# Fitting a minibinder to dihydroneopterin aldolase

The starting design is a 77-residue minibinder whose strands lie against a helix and neighbouring strands of its target, dihydroneopterin aldolase from the TACK group.

Target sequence: MPTSCENAAFEAGIKLGALYHQFIGMPININMIDRVKRIIEDSIKNQPYVKDVKVHIKRDEVEKNINIFGYTTLKSRMLTVTVTVIYNDCLAKAIMDYNEELQFSLMKLVEIRRINPR

Starting binder: GSRLVAAARIDPAGRITRAAPRDGEAVIRLAPDDILVALFESDDGGLSLKLQPIPEPSRRYRVSSEDDELRLEPVDS

In silico complex, binder last:
Amino acid sequence: MPTSCENAAFEAGIKLGALYHQFIGMPININMIDRVKRIIEDSIKNQPYVKDVKVHIKRDEVEKNINIFGYTTLKSRMLTVTVTVIYNDCLAKAIMDYNEELQFSLMKLVEIRRINPR
Amino acid sequence: GSRLVAAARIDPAGRITRAAPRDGEAVIRLAPDDILVALFESDDGGLSLKLQPIPEPSRRYRVSSEDDELRLEPVDS
């Protein structure tokens, strides 16, 4: 059976992966960046075990991709997302960010720790 | 070495299919536009989380770890 820390790390990964499929491809323009950030954060925060979500939408990447009608679609290269999960006594923090060399988003577990006394 | 301790396929519709690893690996059917989320444990107990987009044709893959990197091997049967 997975440990509490294994479950915390895995749920963090699942939330990041689900975020990708839920929001990549949505129309976005410069004026929407702050609102879209909040929508993504709020949507993921409602899910089980999630303590916190921080979304950064890279303004320069959005600007580069604006079409003649003044919008683009949200692309993985525009996003950096950090999710924090608590599962039982374990906190896990994972980040998803775009890697230019590999041309896709990478996921990294950046913190894992017990949060109860021993 | 590292062993696979949890894995899930997330398809473009958002459906999550979890796989139960056996002996540190799992066989999973993956298709283009799926996302694979995999959790590995090293010998010292450290955890490593991997996200892998699947650009290859739909088929079954053996998912494992080699030198702290995710390995996908096609499975013919």
């Amino acid at each position: 059976m997975p440990t509490s820390c294994e479950n915390a790390a895995f749920e963090a990964g699942i939330k990041l992966g689900a975020l990708y499929h839920q929001f990549i491809g949505m129309p976005i323009n410069i004026n929407m960046i702050d609102r879209v950030k909040r929508i993504i954060e709020d949507s993921i925060k409602n899910q089980p075990y999630v303590k916190d979500v921080k979304v950064h939408i890279k303004r320069d990447e959005v600007e580069k991709n604006i079409n003649i009608f003044g919008y683009t679609t949200l692309k993985s290269r525009m996003l950096t997302v950090t999710v924090t999960v608590i599962y039982n006594d374990c906190l896990a923090k994972a980040i998803m960010d775009y890697n230019e060399e590999l041309q896709f988003s990478l996921m990294k577990l950046v913190e894992i720790r017990r949060i109860n006394p021993r | 070495g590292s062993r696979l301790v949890a894995a899930a396929r997330i398809d473009p519709a958002g459906r999550i299919t979890r796989a139960a690893p056996r002996d540190g690996e799992a066989v999973i059917r993956l298709a283009p536009d799926d996302i694979l989320v995999a959790l590995f444990e090293s010998d010292d107990g450290g955890l490593s989380l991997k996200l892998q987009p699947i650009p290859e044709p739909s088929r079954r893959y053996r998912v494992s770890s080699e030198d702290d990197e995710l390995r996908l091997e096609p499975v013919d049967s």

Binder Ala6, Ala8, Val37 and Leu39 surround target Phe10, binder Leu49 and Leu51 meet target Met107, and binder Ile10 and Ile35 lie against target His21. All structures and outcomes here are computed, with a model's score standing in for experiment. Each step makes replacements in the template, the best binder so far, and is compared with it.

## The helix face and adjoining strands

Step 1. What follows from changing leucine 39 to asparagine and proline 53 to phenylalanine?

Result: Predicted binding is far weaker. Leu39 had rested on target Glu6, Ala9 and Phe10, and Pro53 on target Phe104; the variant cannot be placed reliably. Lost nonpolar packing at 39 is a plausible cause, but either replacement could be responsible.

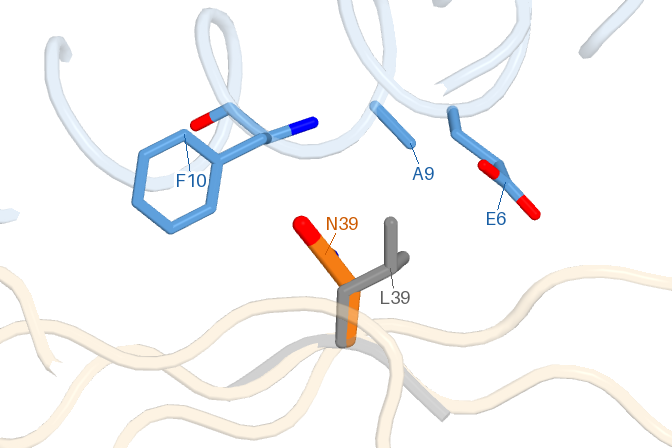
Leucine 39 to asparagine beside target Glu6, Ala9 and Phe10, with the old side chain gray, the new orange and the target blue. Only one of the repeated predictions is pictured each time, with dashes for its possible hydrogen bonds; the text counts only contacts that most of the models share.

Step 2. How do isoleucine 16 to methionine and leucine 49 to lysine fare?

Result: The pair is far inferior by the score. In the template, Ile16 touches target Ile14, and Leu49 sits among target Gly13, Met107 and Leu109, probably a poor home for a charge. The variant's position is uncertain.

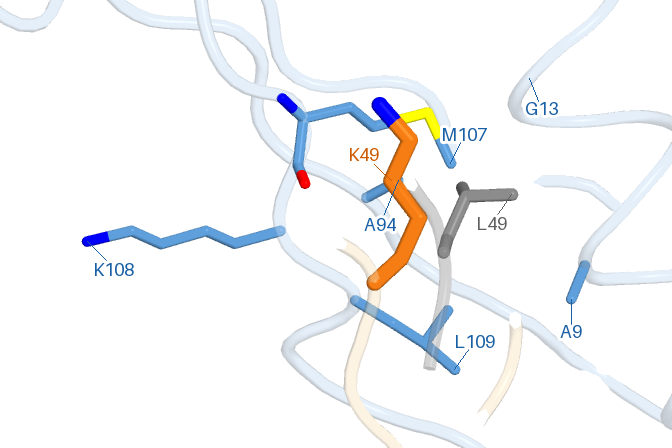
Leucine 49 to lysine near target Gly13, Met107 and Leu109.

Step 3. What about leucine 39 to tryptophan with leucine 47 to valine?

Result: This design is predicted to bind far worse. Both leucines had met target Glu6, with Leu47 also reaching target Ile112. No dependable arrangement emerges, so crowding at 39 and a gap at 47 remain conjectures.

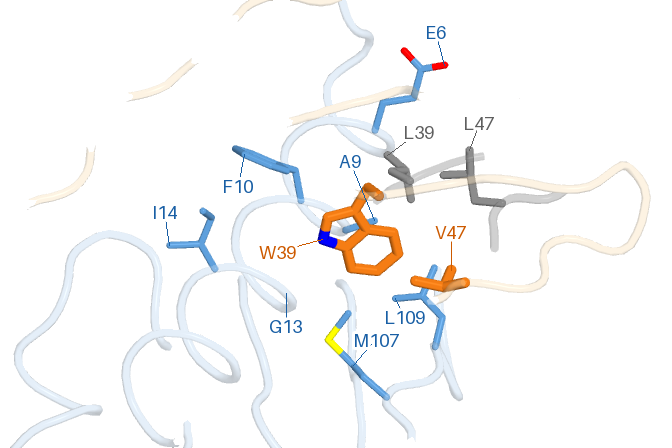
Leucine 39 to tryptophan and leucine 47 to valine near target Glu6, Ala9 and Phe10.

Step 4. What does leucine 49 to lysine do alone?

Result: Predicted binding is again far weaker, with no settled placement. This replacement suffices for a large loss, probably because it brings a charge into the nonpolar patch around target Met107 and Leu109.

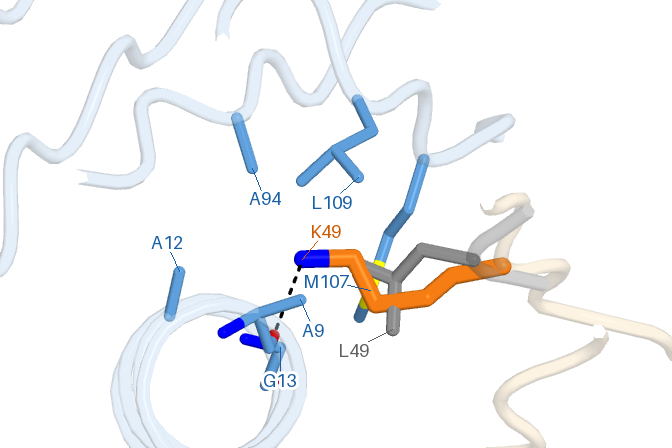
Leucine 49 to lysine among target Ala9, Gly13, Met107 and Leu109.

## Along the target helix, from Glu6 to His21

Step 5. How does glutamate 41 to lysine compare?

Result: It is superior by the score. Glu41 had faced the like charge of target Glu6, whereas Lys41 forms a salt bridge with it. Turning repulsion into attraction likely explains the gain, although binder Val5 loses its packing on that glutamate. Lys41 enters the template.

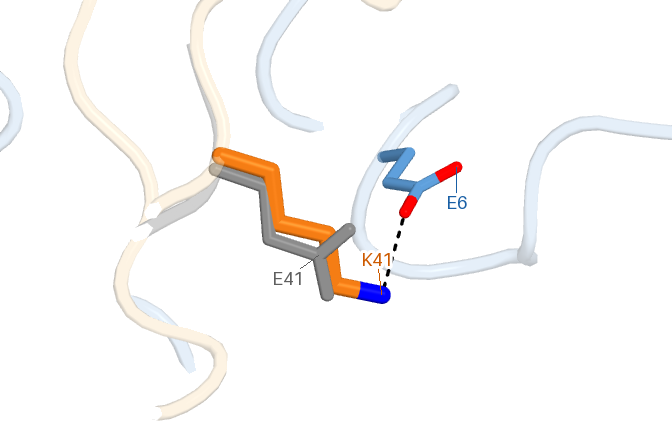
Glutamate 41 to lysine beside target Glu6.

Step 6. What comes of isoleucine 35 to alanine with proline 53 to isoleucine?

Result: Predicted binding is stronger, and both are kept. Position 35 trades packing on target Tyr20 and His21 for a backbone hydrogen bond to that histidine, while binder Asp11 loses its own. Position 53 moves from target Phe104 to Tyr20, perhaps covering the ring that Ile35 vacates. Neither replacement can be credited alone.

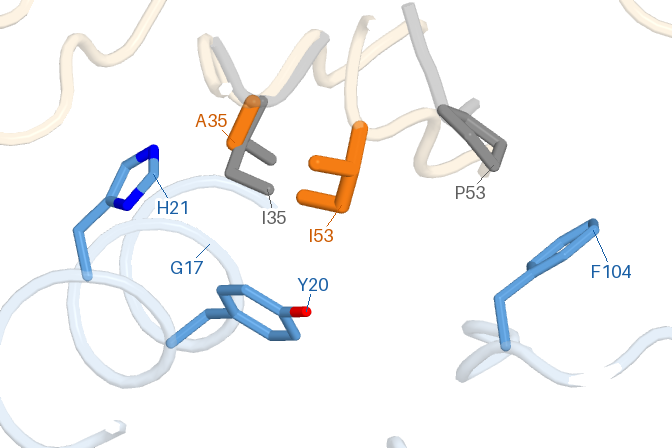
Isoleucine 35 to alanine and proline 53 to isoleucine near target Tyr20, His21 and Phe104.

Step 7. How about alanine 7 to glycine and isoleucine 10 to tyrosine?

Result: The variant is far inferior by the score. Position 7 still only grazes target Phe10. Tyr10 keeps the packing on target Ile14, Gly17, Ala18 and His21, but the backbone hydrogen bond to His21 gives way to a bond to the backbone of Ile14. Binder Ala8 loses its packing on target Phe10, suggesting a shifted strand.

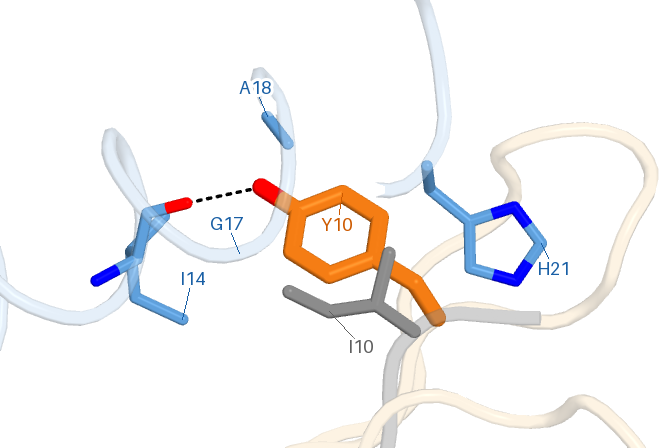
Isoleucine 10 to tyrosine against target Ile14, Gly17, Ala18 and His21.

Step 8. What happens with alanine 7 to tryptophan and valine 37 to tryptophan?

Result: The design is predicted to bind far worse and has no trustworthy placement. Ala7 had skimmed target Phe10, while Val37 lay against target Phe10 and Gly13. One or both large rings may lack room.

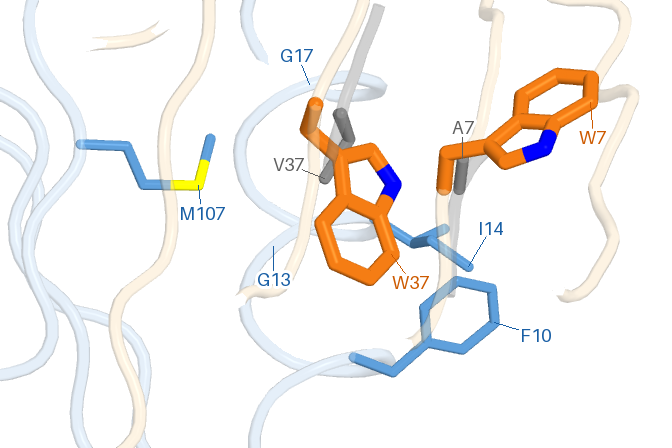
Valine 37 and alanine 7, each changed to tryptophan, near target Phe10, Gly13 and Met107.

Step 9. What is the effect of aspartate 34 to proline?

Result: Predicted binding is much weaker. Either residue only brushes target His21, so the contacts do not explain it. Proline may strain the strand beside binder Asp33 and Ala35.

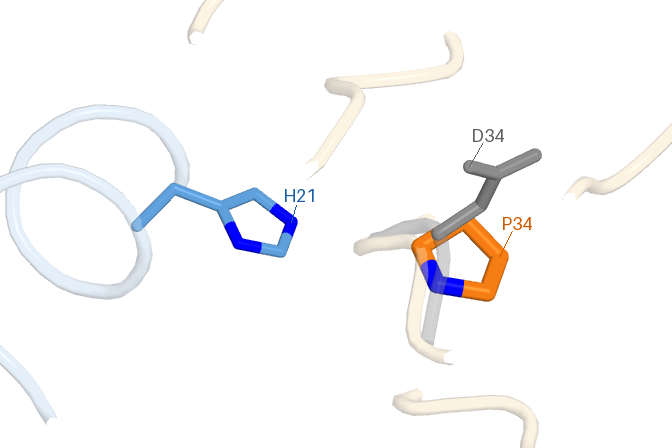
Aspartate 34 to proline beside target His21.

## Around target Met107 and Phe10

Step 10. How do leucine 51 to phenylalanine and isoleucine 53 to proline compare?

Result: They are inferior by the score. Phe51 keeps the contact with target Met107 and adds Tyr20, but position 53 lets go of that tyrosine and finds no lasting partner. The ring may be an incomplete substitute for Ile53, though the two effects are not separated.

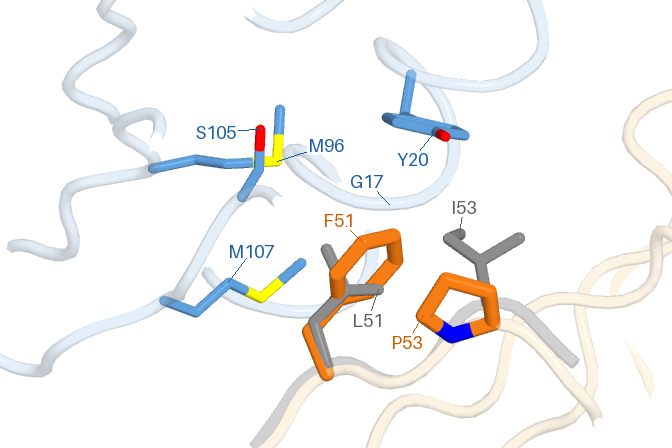
Leucine 51 to phenylalanine and isoleucine 53 to proline near target Tyr20, Met96 and Met107.

Step 11. What does leucine 49 to serine do?

Result: The variant is predicted to bind far worse. Ser49 still touches target Leu109 but no longer Gly13, and packing shifts elsewhere, with binder Ile10 leaving target Ala18 and binder Leu39 leaving target Ala9. Serine is probably too small and polar for this patch.

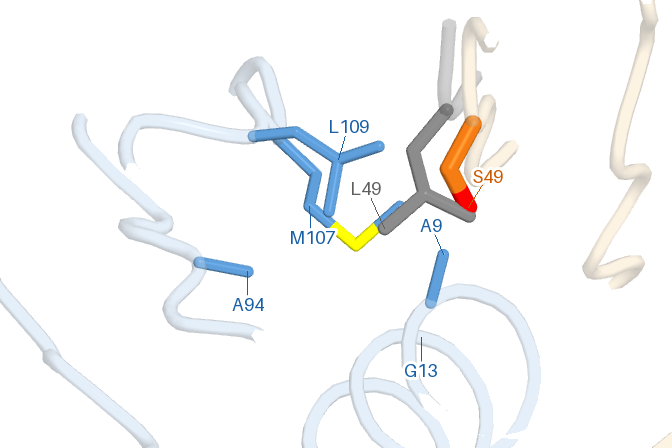
Leucine 49 to serine among target Gly13, Met107 and Leu109.

Step 12. How does alanine 7 to glycine fare alone?

Result: Predicted binding is weaker. The glancing contact with target Phe10 is unchanged and offers no explanation; glycine may loosen the strand. The loss is smaller than in step 7, suggesting that Tyr10 added to the damage there.

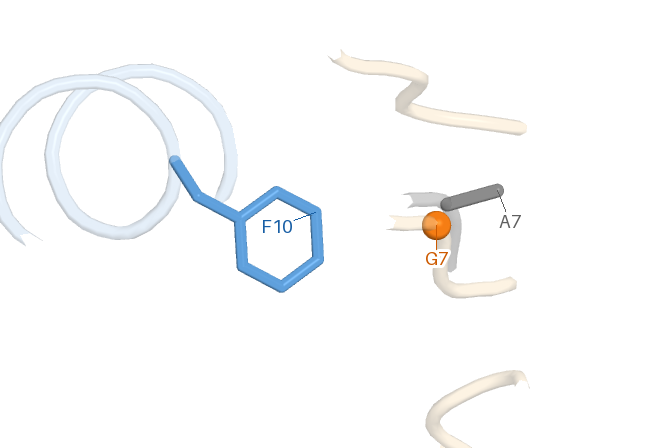
Alanine 7 to glycine beside target Phe10.

Step 13. What follows from valine 5 to threonine and proline 55 to arginine?

Result: The design is predicted to bind better, and both replacements join the template. Neither old residue had a consistent target contact; Thr5 just reaches target Glu6, and Arg55 still has none. Binder Val37 shifts from target Phe10 to Met107, and binder Leu39 loses target Ala9. These contacts give no clear reason for the gain.

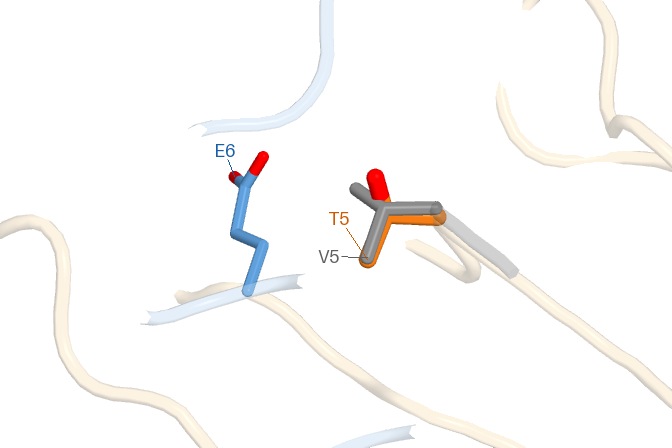
Valine 5 to threonine beside target Glu6.

## The middle of the target helix, Gly13 and Ile14

Step 14. What about valine 37 to phenylalanine with leucine 49 to alanine?

Result: The pair is far inferior by the score. Phe37 adds target Phe10 to its contacts, while Ala49 keeps target Met107 and Leu109 but loses Ala9 and Gly13. Among other shifts, binder Pro12 leaves target His21. Bulk at 37 apparently cannot stand in for bulk at 49.

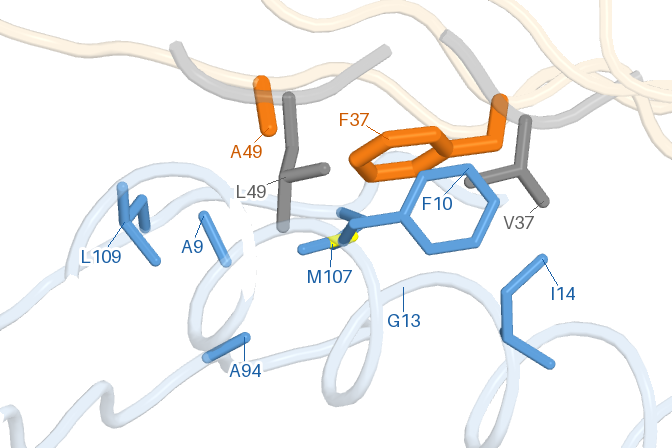
Valine 37 to phenylalanine and leucine 49 to alanine near target Phe10, Gly13 and Met107.

Step 15. What comes of leucine 49 to phenylalanine and isoleucine 53 to methionine?

Result: Predicted binding is far weaker. Met53 stays on target Tyr20. Phe49 gives up target Ala9 and reaches Leu16, Ala94 and Lys108, while binder Val37 loses target Met107. Touching more residues need not mean a better fit: the ring may displace its neighbours, though methionine could also contribute.

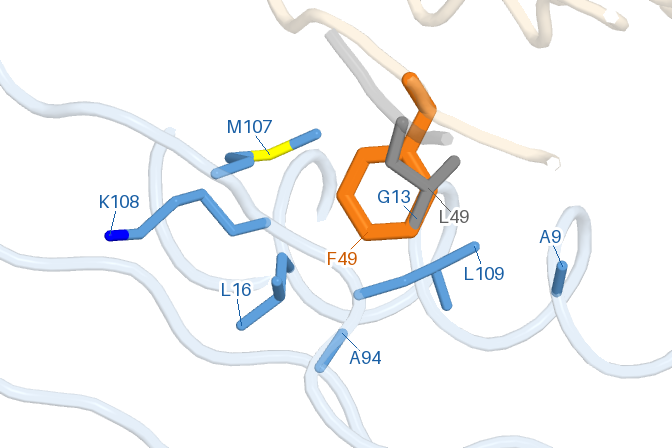
Leucine 49 to phenylalanine among target Gly13, Leu16, Ala94 and Met107.

Step 16. How does valine 37 to proline fare?

Result: It is far inferior by the score. Val37 had lain on target Gly13 and Met107, and the variant finds no convincing position. Proline lacks the backbone hydrogen used in strand pairing and may distort the sheet here.

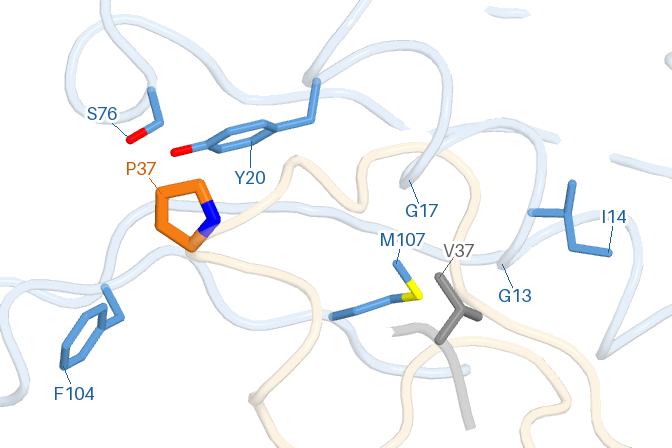
Valine 37 to proline, overlaid on the template's pose, near target Gly13, Ile14 and Met107.

Step 17. What is the effect of alanine 8 to methionine?

Result: The design is predicted to bind much worse, and its placement is unresolved. Ala8 had fitted against target Phe10 and Ile14, where there is probably little room beyond a methyl group.

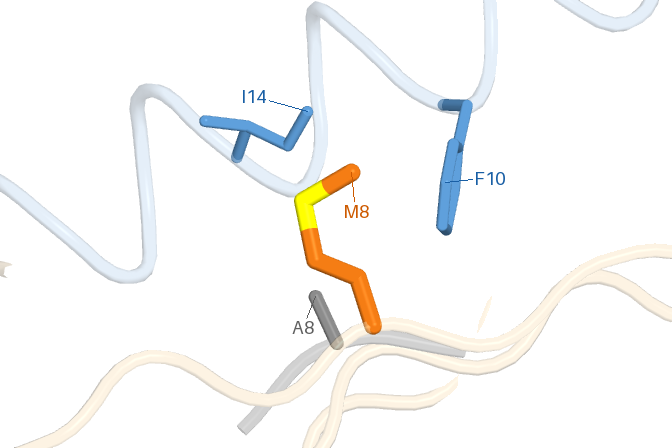
Alanine 8 to methionine beside target Phe10 and Ile14.

Step 18. What happens with alanine 7 to glutamate and isoleucine 16 to histidine?

Result: Predicted binding is far weaker. Position 7 remains at the fringe of target Phe10, while His16 hardly reaches target Ile14, which Ile16 had covered. That lost nonpolar contact may matter, but so may the new charge.

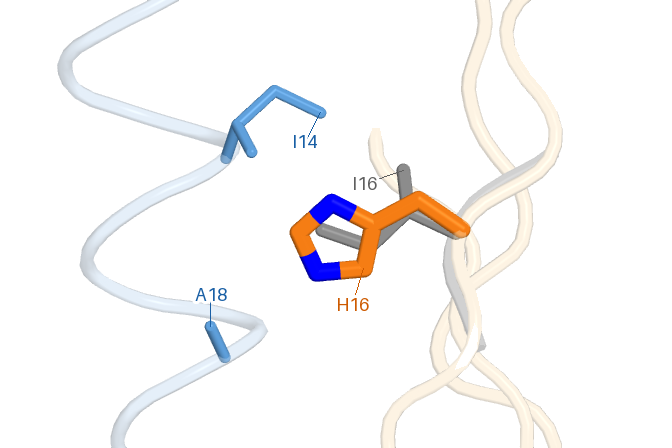
Isoleucine 16 to histidine near target Ile14 and Ala18.

## The whole interface

The best design is the template from step 13, predicted to bind far better than the start. It carries valine 5 to threonine, isoleucine 35 to alanine, glutamate 41 to lysine, proline 53 to isoleucine and proline 55 to arginine.

Final binder: GSRLTAAARIDPAGRITRAAPRDGEAVIRLAPDDALVALFKSDDGGLSLKLQIIREPSRRYRVSSEDDELRLEPVDS

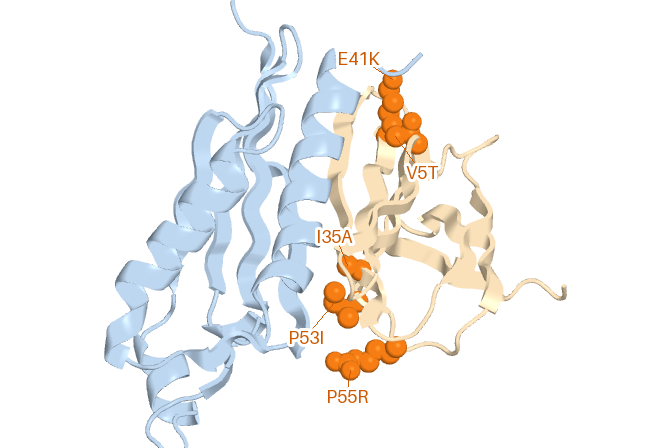
The final complex, with the target pale blue, the binder pale orange and side chains that differ from the start as orange spheres.

The predictions favor a closely fitted nonpolar sheet on the binder: small Ala8 against target Phe10 and Ile14, aliphatic Ile10, Ile16, Val37 and Leu39 along the helix, and Leu49 among target Gly13, Met107 and Leu109. At the edges, they favor a positive side chain at 41 opposite target Glu6, and Ala35 together with Ile53 near target Tyr20. Binder Arg18 retains its salt bridge to target Glu11, and binder Ile10 and Asp33 their backbone hydrogen bonds to target His21. Binder Thr5 and Arg55 are favored as a pair, for unclear reasons.

The predictions disfavor lysine or serine at binder position 49, methionine at 8, glycine at 7, and proline at 34 or 37. Aromatic rings at 10, 37, 39, 49 and 51 also look unfavorable, although each appears only alongside another replacement.